# Sequence edits to a minibinder against phosphoribosylpyrophosphate synthetase

The target is bacterial phosphoribosylpyrophosphate synthetase.

Target sequence: MGKYTSLSEAINDLTKKGYTYNFNMKEEFIECAEQNCQLQPDEFNIDEKHRFQEMSDVDNESVLYAISSKDGKIKGLLVNAYGIYADYASFKLVQKLNRPER

Starting binder sequence: SYKRLEREVEREFERFDYENASPRSKRIYRELKKYYEKMRRKGRRDYGFLIVVLKALKLIERAEKTGKKKYVEEAEILLKYIATFFQ

Co-folded model of the target and the binder:
């Protein structure tokens, strides 16, 4: 059912689709430091969400988000590991990123 | 935590059998270490960066264990992505 077989394949394809910026997760927002841009949970859309097992190691599953700003100006990727952001991220940001796919 | 992930990355660098690795894996290892040290000097805490570095290190390890070039090819893609953090 997964569209991609690896994180590498997904990054290649999504970059070609215009997701060229790198987002980093902060406590209450995501950030693209090179563009001096910060997006609150209500300021971005999660266009795609993909989970990848790291060679059958469940504890090291990665999650890749393809994210677009609601103002339409930037598209980028956010890479995280399953469960990591629960340690330091706000409730709103965690709920946004953990929403089930439709 | 961030410190735990950082320690895991450093442990993986130390554990990798560099001397016996293929030239392709050696090159990836050196580039990964360069970017890792550069990010540390910048003082930025970026979970996504560390996760991708760790995955790339595990991929070259798998490439050495199995001889399958797909793992080193995947690691090269991750290395290109890692480079974009410094544009």
């Amino acid at each position: 059912m997964g569209k991609y077989t690896s994180l590498s394949e997904a990054i290649n394809d999504l970059t070609k689709k215009g997701y060229t910026y790198n987002f980093n997760m902060k406590e209450e927002f995501i950030e693209c430091a090179e563009q001096n841009c910060q997006l609150q949970p209500d300021e971005f859309n999660i266009d795609e969400k993909h989970r990848f097992q790291e060679m059958s190691d469940v504890d090291n599953e990665s999650v890749l988000y393809a994210i677009s700003s609601k103002d339409g100006k930037i598209k980028g990727l956010l890479v995280n590991a399953y469960g990591i952001y629960a340690d330091y991220a706000s409730f709103k940001l965690v709920q946004k990123l953990n929403r089930p796919e439709r | 935590s961030y410190k735990r992930l950082e320690r895991e990355v450093e442990r993986e660098f130390e554990r990798f059998d560099y001397e016996n690795a293929s030239p392709r894996s050696k090159r990836i290892y050196r580039e990964l270490k360069k970017y890792y040290e550069k990010m540390r000097r910048k003082g930025r805490r970026d979970y996504g960066f560390l996760i991708v570095v760790l995955k790339a290190l595990k991929l070259i390890e798998r490439a050495e264990k199995t001889g399958k070039k797909k793992y080193v090819e995947e690691a090269e893609i991750l290395l290109k992505y890692i480079a974009t953090f410094f544009q």

All structures and binding outcomes here are computed predictions, untested by experiment.

## 1. L78R

The edit L78R, in helix 4, is predicted to be strongly deleterious relative to the starting design. Binder L78 rests against target L7 and S8, whereas the arginine candidate cannot be placed reliably on the target. The long, positively charged side chain may be hard to accommodate here. The starting design remains the current lead.

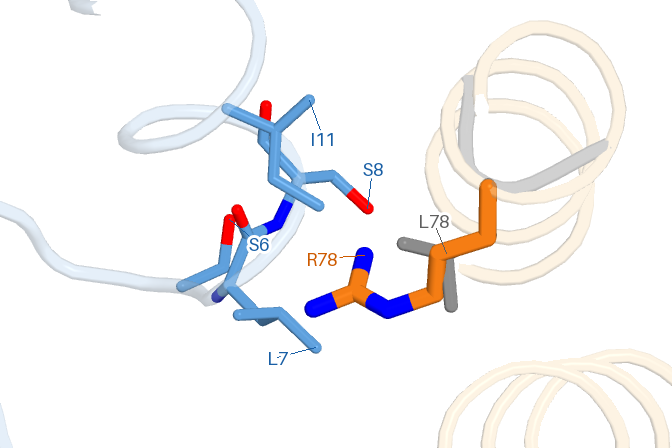
L78R laid onto the earlier pose near target L7, S8 and I11, with the old side chain gray, the new one orange and target residues blue. In every panel, a dashed line is a polar contact in that particular model; only those that persist from model to model count as bonds in the text.

## 2. I77M and F85R

With I77M and F85R, both in helix 4, predicted binding is weaker. Binder M77 keeps the isoleucine's contact with target S8 but loses target N12. Binder F85 lies against target N22, while R85 only grazes target N22 and E34. Binder E74 also loses its contacts with target S8. Looser packing along the helix is a plausible cause, though neither edit is isolated.

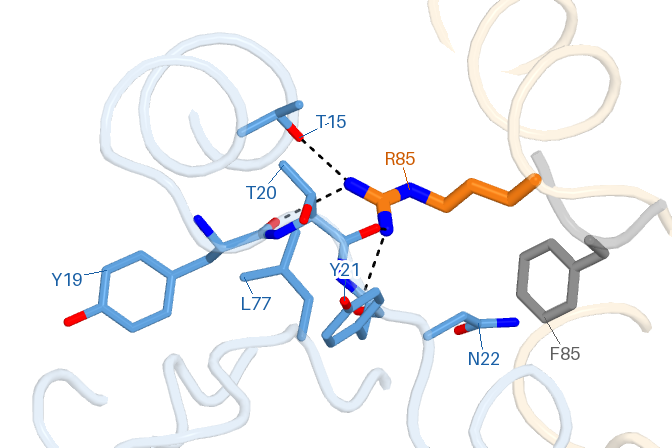
F85R beside target Y19, Y21, N22 and L77.

## 3. F85T and Q87K

The candidate carrying F85T and Q87K is predicted to bind worse. In the current lead, F85 meets target N22, and the binder's terminal Q87 has no stable partner. The candidate's pose is too uncertain to explain the result, although losing the ring's broad surface may contribute.

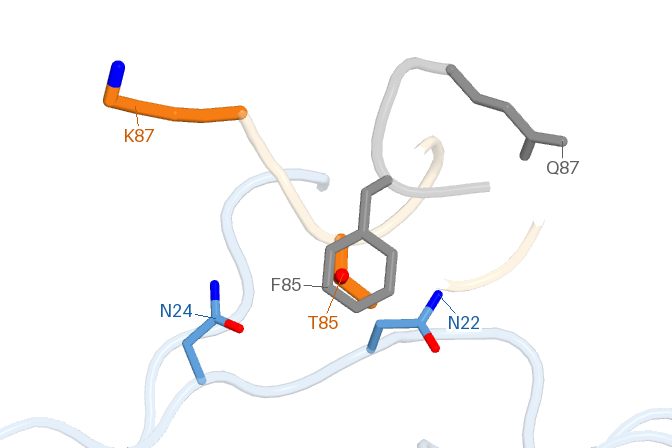
F85T and Q87K with target N22 and N24.

## 4. G48N and Y81F

Predicted affinity increases greatly with G48N and Y81F. In helix 3, binder G48 only brushes target V79. Its replacement hydrogen-bonds to the backbone of target M25 and V79, packs against target N24 and L78, and bonds through its own backbone to target N24. An asparagine amide both donates and accepts hydrogen bonds, which suits exposed backbone.

In helix 4, binder F81 retains the tyrosine's packing against target I11, N22 and V79, adds target L77, and bonds to target N22 through its backbone. Binder D46 also gains a salt bridge with target K26. The new polar network may explain the gain, but the two edits cannot be credited separately. Both are carried forward in the current lead.

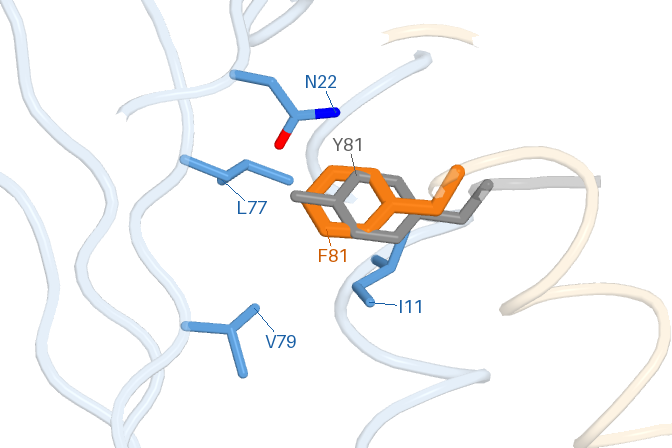
Y81F among target I11, N22, L77 and V79.

## 5. R45F

R45F, in the loop before helix 3, is disfavored by the calculation. The backbone of binder R45 hydrogen-bonds to target K26, whereas F45 makes no lasting contact. The salt bridge from binder D46 to target K26 and the backbone bond from binder N48 to target N24 also disappear, suggesting that the edit alters how the loop sits.

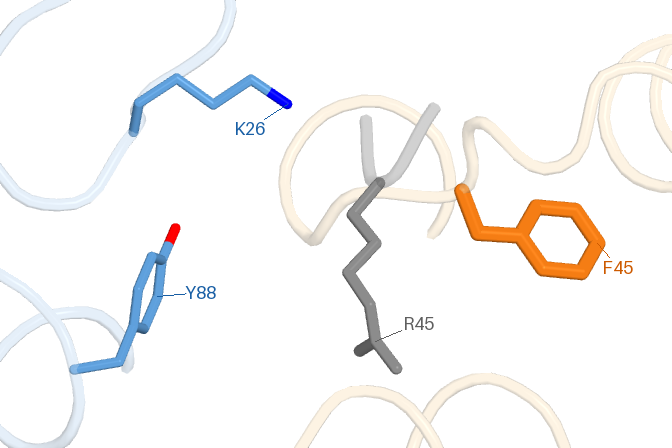
R45F with target K26 and Y88.

## 6. R44K and K55Q

Together, R44K and K55Q make predicted binding much weaker. Binder loop residue R44 forms a salt bridge with target E34, which K44 does not keep. In helix 3, binder K55 pairs with target E54 and hydrogen-bonds to target N60 and S62, while the uncharged Q55 scarcely reaches them. Losing charge pairs at separate parts of the interface probably contributes, but this candidate does not separate the edits.

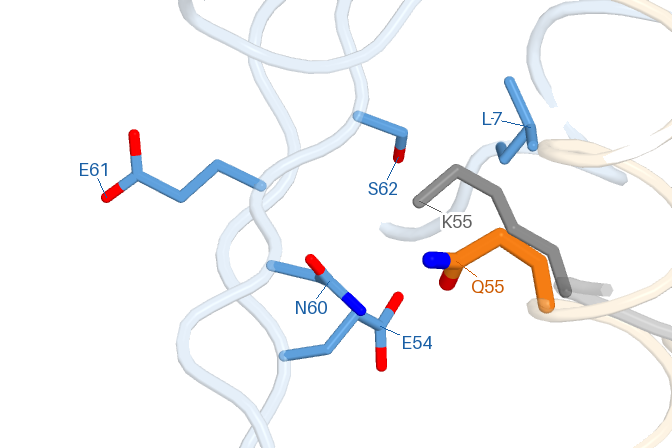
K55Q near target E54, N60 and S62.

## 7. D46S and Y47Q

The pair D46S and Y47Q, where the loop enters helix 3, is predicted to be beneficial. Binder D46 pairs with target K26 but also lies near the like-charged target E31. Serine gives up both interactions and hydrogen-bonds to target N24. Binder Q47 keeps the tyrosine's contact with target Y88 and loses target Y85.

Relief of charge repulsion may help, though the contacts explain the gain only partly, since binder N48 and F49 lose backbone bonds to target N24. This candidate becomes the current lead.

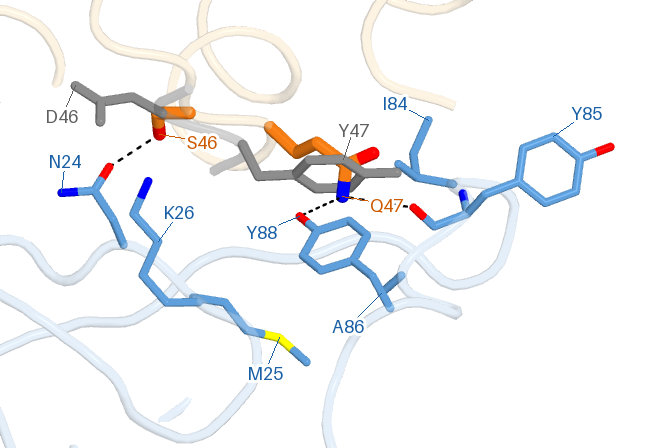
D46S and Y47Q with target N24, K26, Y85 and Y88.

## 8. R62M and F85T

Predicted affinity decreases sharply with R62M and F85T. In helix 3, binder M62 touches target M55 as the arginine does. Binder T85 keeps the phenylalanine's contact with target N22 but not with target N24. Binder R45 also loses its backbone bond to target K26, and binder N48 its bond to the target M25 backbone. The cost may therefore lie partly in disturbing this polar network.

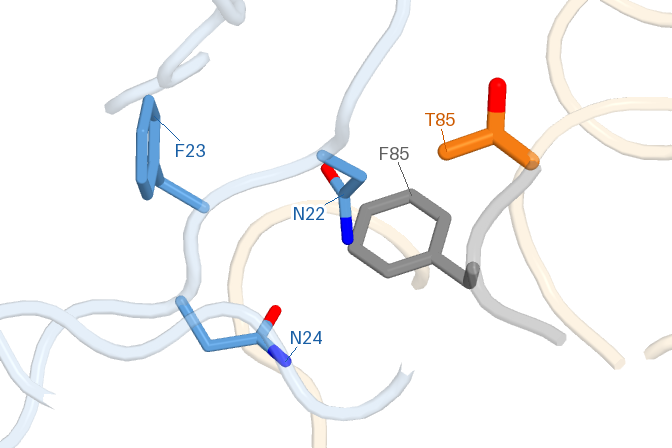
F85T beside target N22, F23 and N24.

## 9. S1N and Y71E

S1N, at the N terminus, and Y71E, in helix 4, are together predicted to be neutral. Binder S1 has no stable contact, and N1 only skims target I84 and Y85. Binder Y71 has a marginal contact with target M55 that E71 lacks. Both positions appear peripheral in this pose, and the current lead is unchanged.

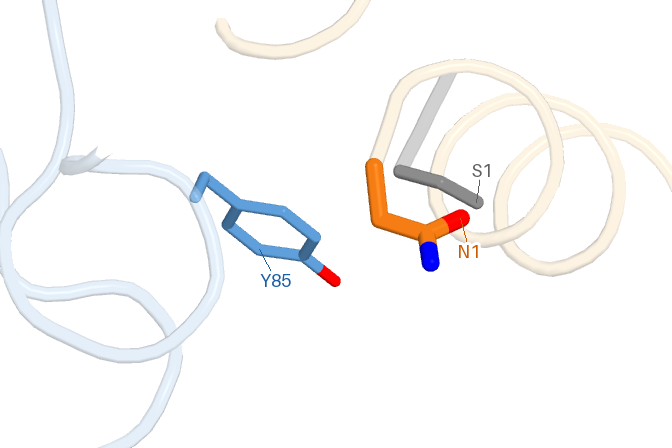
S1N with target Y85.

## 10. F81V

The calculation favors the single edit F81V, in helix 4. Binder F81 contacts target I11, N22, L77 and V79, whereas the smaller valine sits against target S8 and I11, and the binder shifts. Binder R45 and Q47 gain backbone hydrogen bonds to target N24, while the bonds from binder R45 to target K26 and from binder S46 to target N24 are lost.

A compact hydrophobic side chain may let the whole binder settle more favorably, even though it reaches less of the target itself. V81 is carried forward in the current lead.

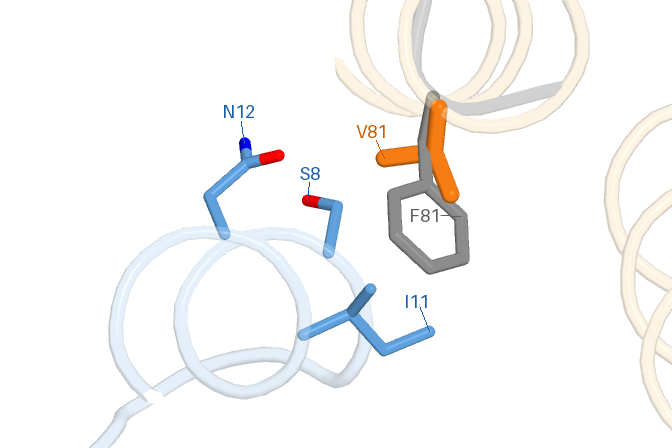
F81V near target S8, I11 and N12, with the old binder laid onto the new pose.

## 11. R4Q and Q47F

With R4Q and Q47F, the binder is predicted to bind far worse. In helix 1, binder R4 hydrogen-bonds to the backbone of target G83. Binder Q47 now packs among target N24, I84 and Y85, and its side chain bonds to target Y85 and the target M25 backbone. Phenylalanine cannot supply those side-chain bonds, which may matter, but the candidate has no dependable pose in which to check this.

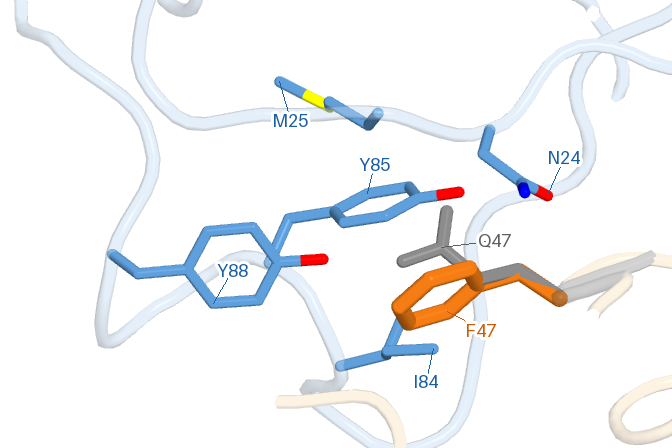
Q47F laid onto the earlier pose among target N24, M25, I84 and Y85.

## 12. R44Y and R62K

The combination of R44Y and R62K is strongly disfavored by the calculation. Binder Y44 loses the arginine's salt bridge with target E34. Binder K62 preserves a salt bridge with target D57 but lacks the arginine's packing against target M55 and its bond to that residue's backbone. The pose shifts, and binder K55 loses its pairing with target E54. Charge alone may not replace arginine's branched hydrogen-bonding group at binder position 62, although either edit could be responsible.

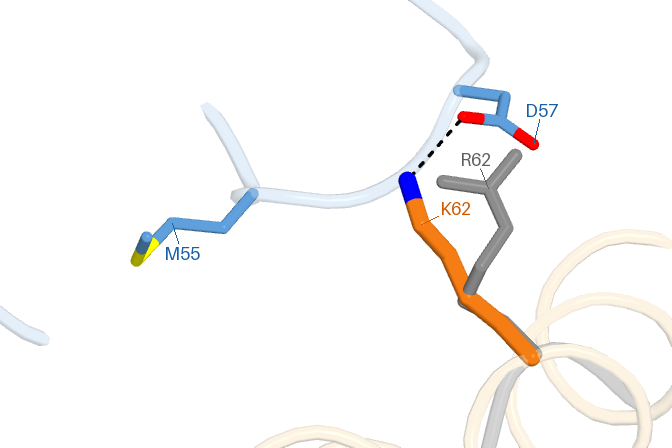
R62K near target M55 and D57, with the old binder laid onto the new pose.

## 13. L5G and R44K

L5G and R44K leave predicted binding about the same. In helix 1, glycine removes the leucine's contact with target I84. Binder K44 still touches target E34 but without the salt bridge, so both lost interactions seem dispensable here. This tolerance points toward K55Q as the costlier edit in candidate 6, though the lead has changed since then. Neither edit is kept.

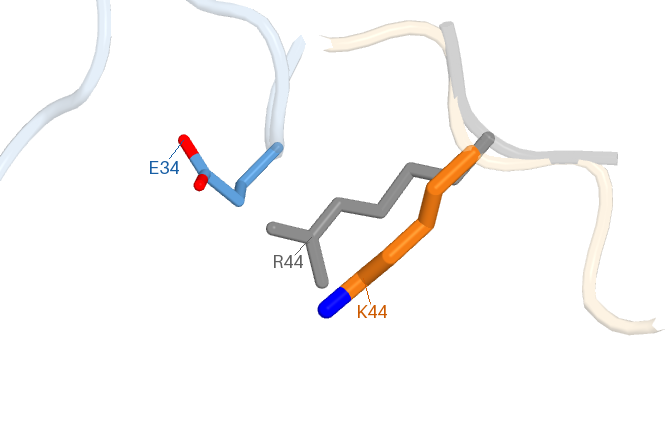
R44K beside target E34.

## 14. K58E and L78P

K58E with L78P is predicted to be highly deleterious. In the current lead, K58 in helix 3 lies against target M55 and Y82, and binder L78 against target S8. No reliable pose emerges for the candidate. Proline probably distorts helix 4, and glutamate may be repelled by the acidic stretch containing target E54 and D57.

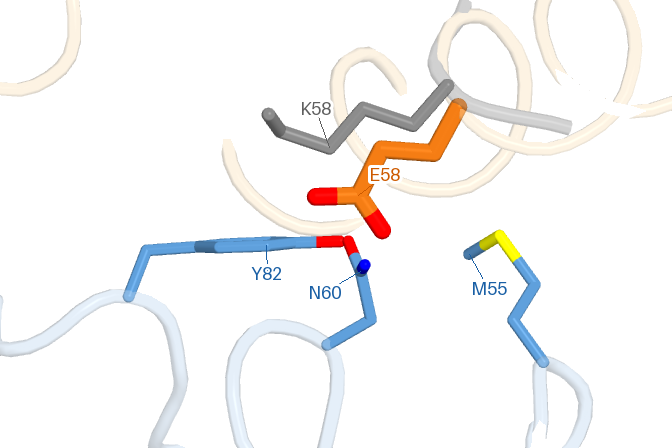
K58E laid onto the earlier pose near target M55, N60 and Y82.

## 15. E74D

Predicted affinity decreases greatly with E74D, in helix 4. Binder E74 hydrogen-bonds to target S8 despite lying near the like-charged target E54. Aspartate, one methylene shorter, makes only glancing contact with target S6 and S8. Binder Q47 also loses its bond to target Y85, and binder I51 its contact with target N80. Because the charge is unchanged, side-chain reach is the likely issue.

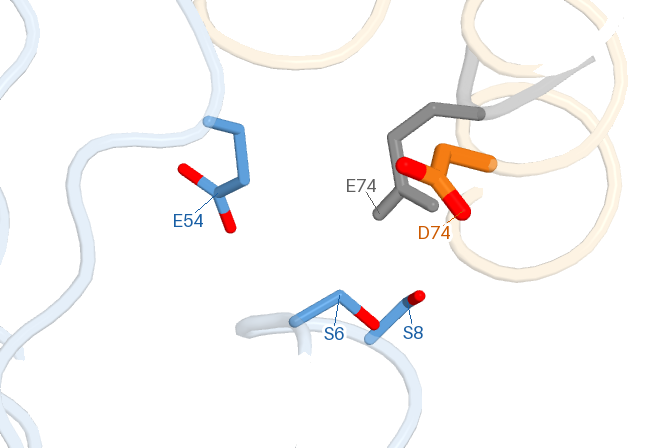
E74D with target S6, S8 and E54.

## 16. Q47I and E74H

For Q47I and E74H, predicted binding is far weaker. Isoleucine lacks the amide with which binder Q47 bonds to target M25 and Y85, and histidine replaces the glutamate that bonds to target S8. Disruption of these bonds is a reasonable inference, but the candidate's placement is too uncertain to confirm it.

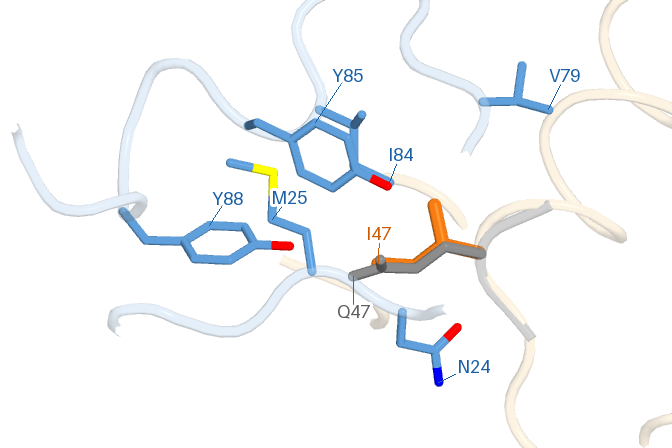
Q47I laid onto the earlier pose among target N24, M25, I84 and Y85.

## 17. Y71A

The Y71A candidate is predicted to bind worse. In the current lead, Y71 in helix 4 packs against target M55, which alanine does not reach. Binder K58 also loses contact with target M55, and binder Q47 with target Y85. The contrast with candidate 9 may reflect the changed pose, as the tyrosine's contact is only marginal in that earlier lead.

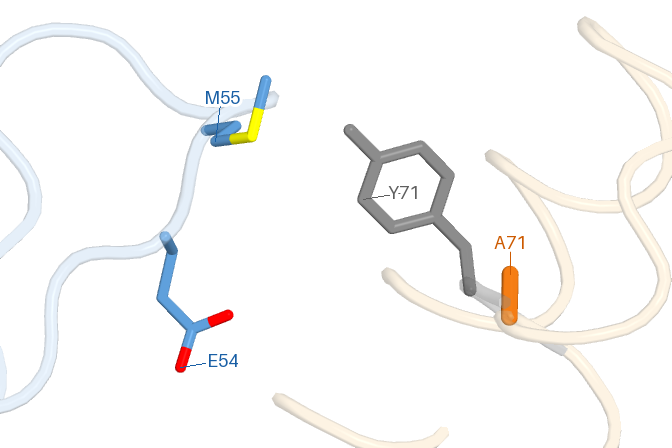
Y71A beside target E54 and M55.

## 18. E8K and L78Q

E8K and L78Q are jointly predicted to be neutral. In helix 1, binder E8 has no stable partner, and K8 only grazes target Y82. Binder Q78 exchanges the leucine's packing against target S8 for faint contacts with target L7, S8 and E54. Leucine thus seems inessential here, and the results for arginine and proline may reflect those residues' own properties. Neither edit is carried forward.

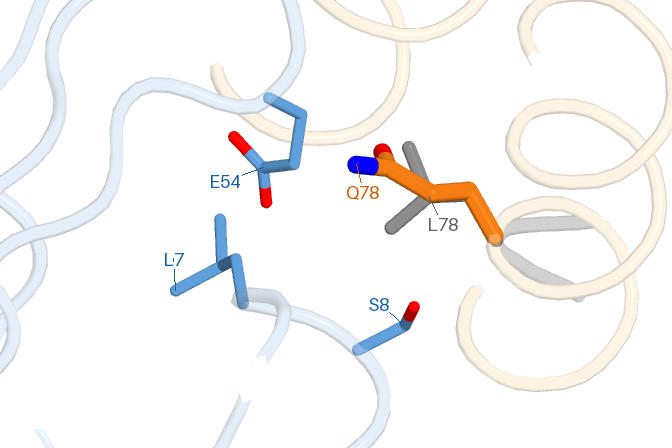
L78Q near target L7, S8 and E54.

## Final design and predicted preferences

The best design is candidate 10, which carries D46S, Y47Q, G48N and Y81V relative to the starting design and is predicted to bind far better.

Final binder sequence: SYKRLEREVEREFERFDYENASPRSKRIYRELKKYYEKMRRKGRRSQNFLIVVLKALKLIERAEKTGKKKYVEEAEILLKVIATFFQ

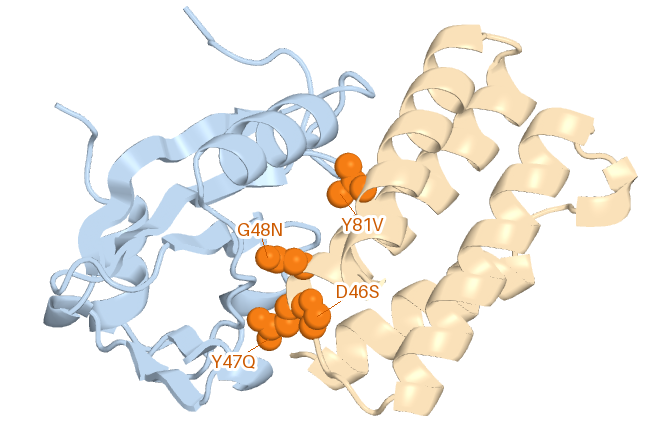
The final complex, with the target pale blue, the binder pale orange and side chains that differ from the start as orange spheres.

The predictions favor amide side chains at the start of helix 3, where the target offers backbone hydrogen bonds. Binder Q47 bonds to target N24, M25 and Y85, and binder N48 to target N22, L77 and V79, with a small, uncharged serine preceding them. These residues are introduced only in paired edits, so their individual value is inferred.

Hydrophobic packing flanks this network. Binder I51 lies across target V79 to Y82, binder F85 covers target N22, and binder Y71 meets target M55. At binder position 81, beside target S8 and I11, valine is favored over phenylalanine. The predictions also favor keeping the basic K55 and R62 of the binder opposite target E54 and D57, and a glutamate at binder position 74 to reach target S8.

The calculation disfavors shortening binder E74, trimming binder Y71 to alanine, and the edits R45F and L78R. With less certainty, because the edits are paired, it also disfavors hydrophobic replacements for binder Q47, polar replacements for binder F85, removal of positive charge along helix 3, and proline within helix 4.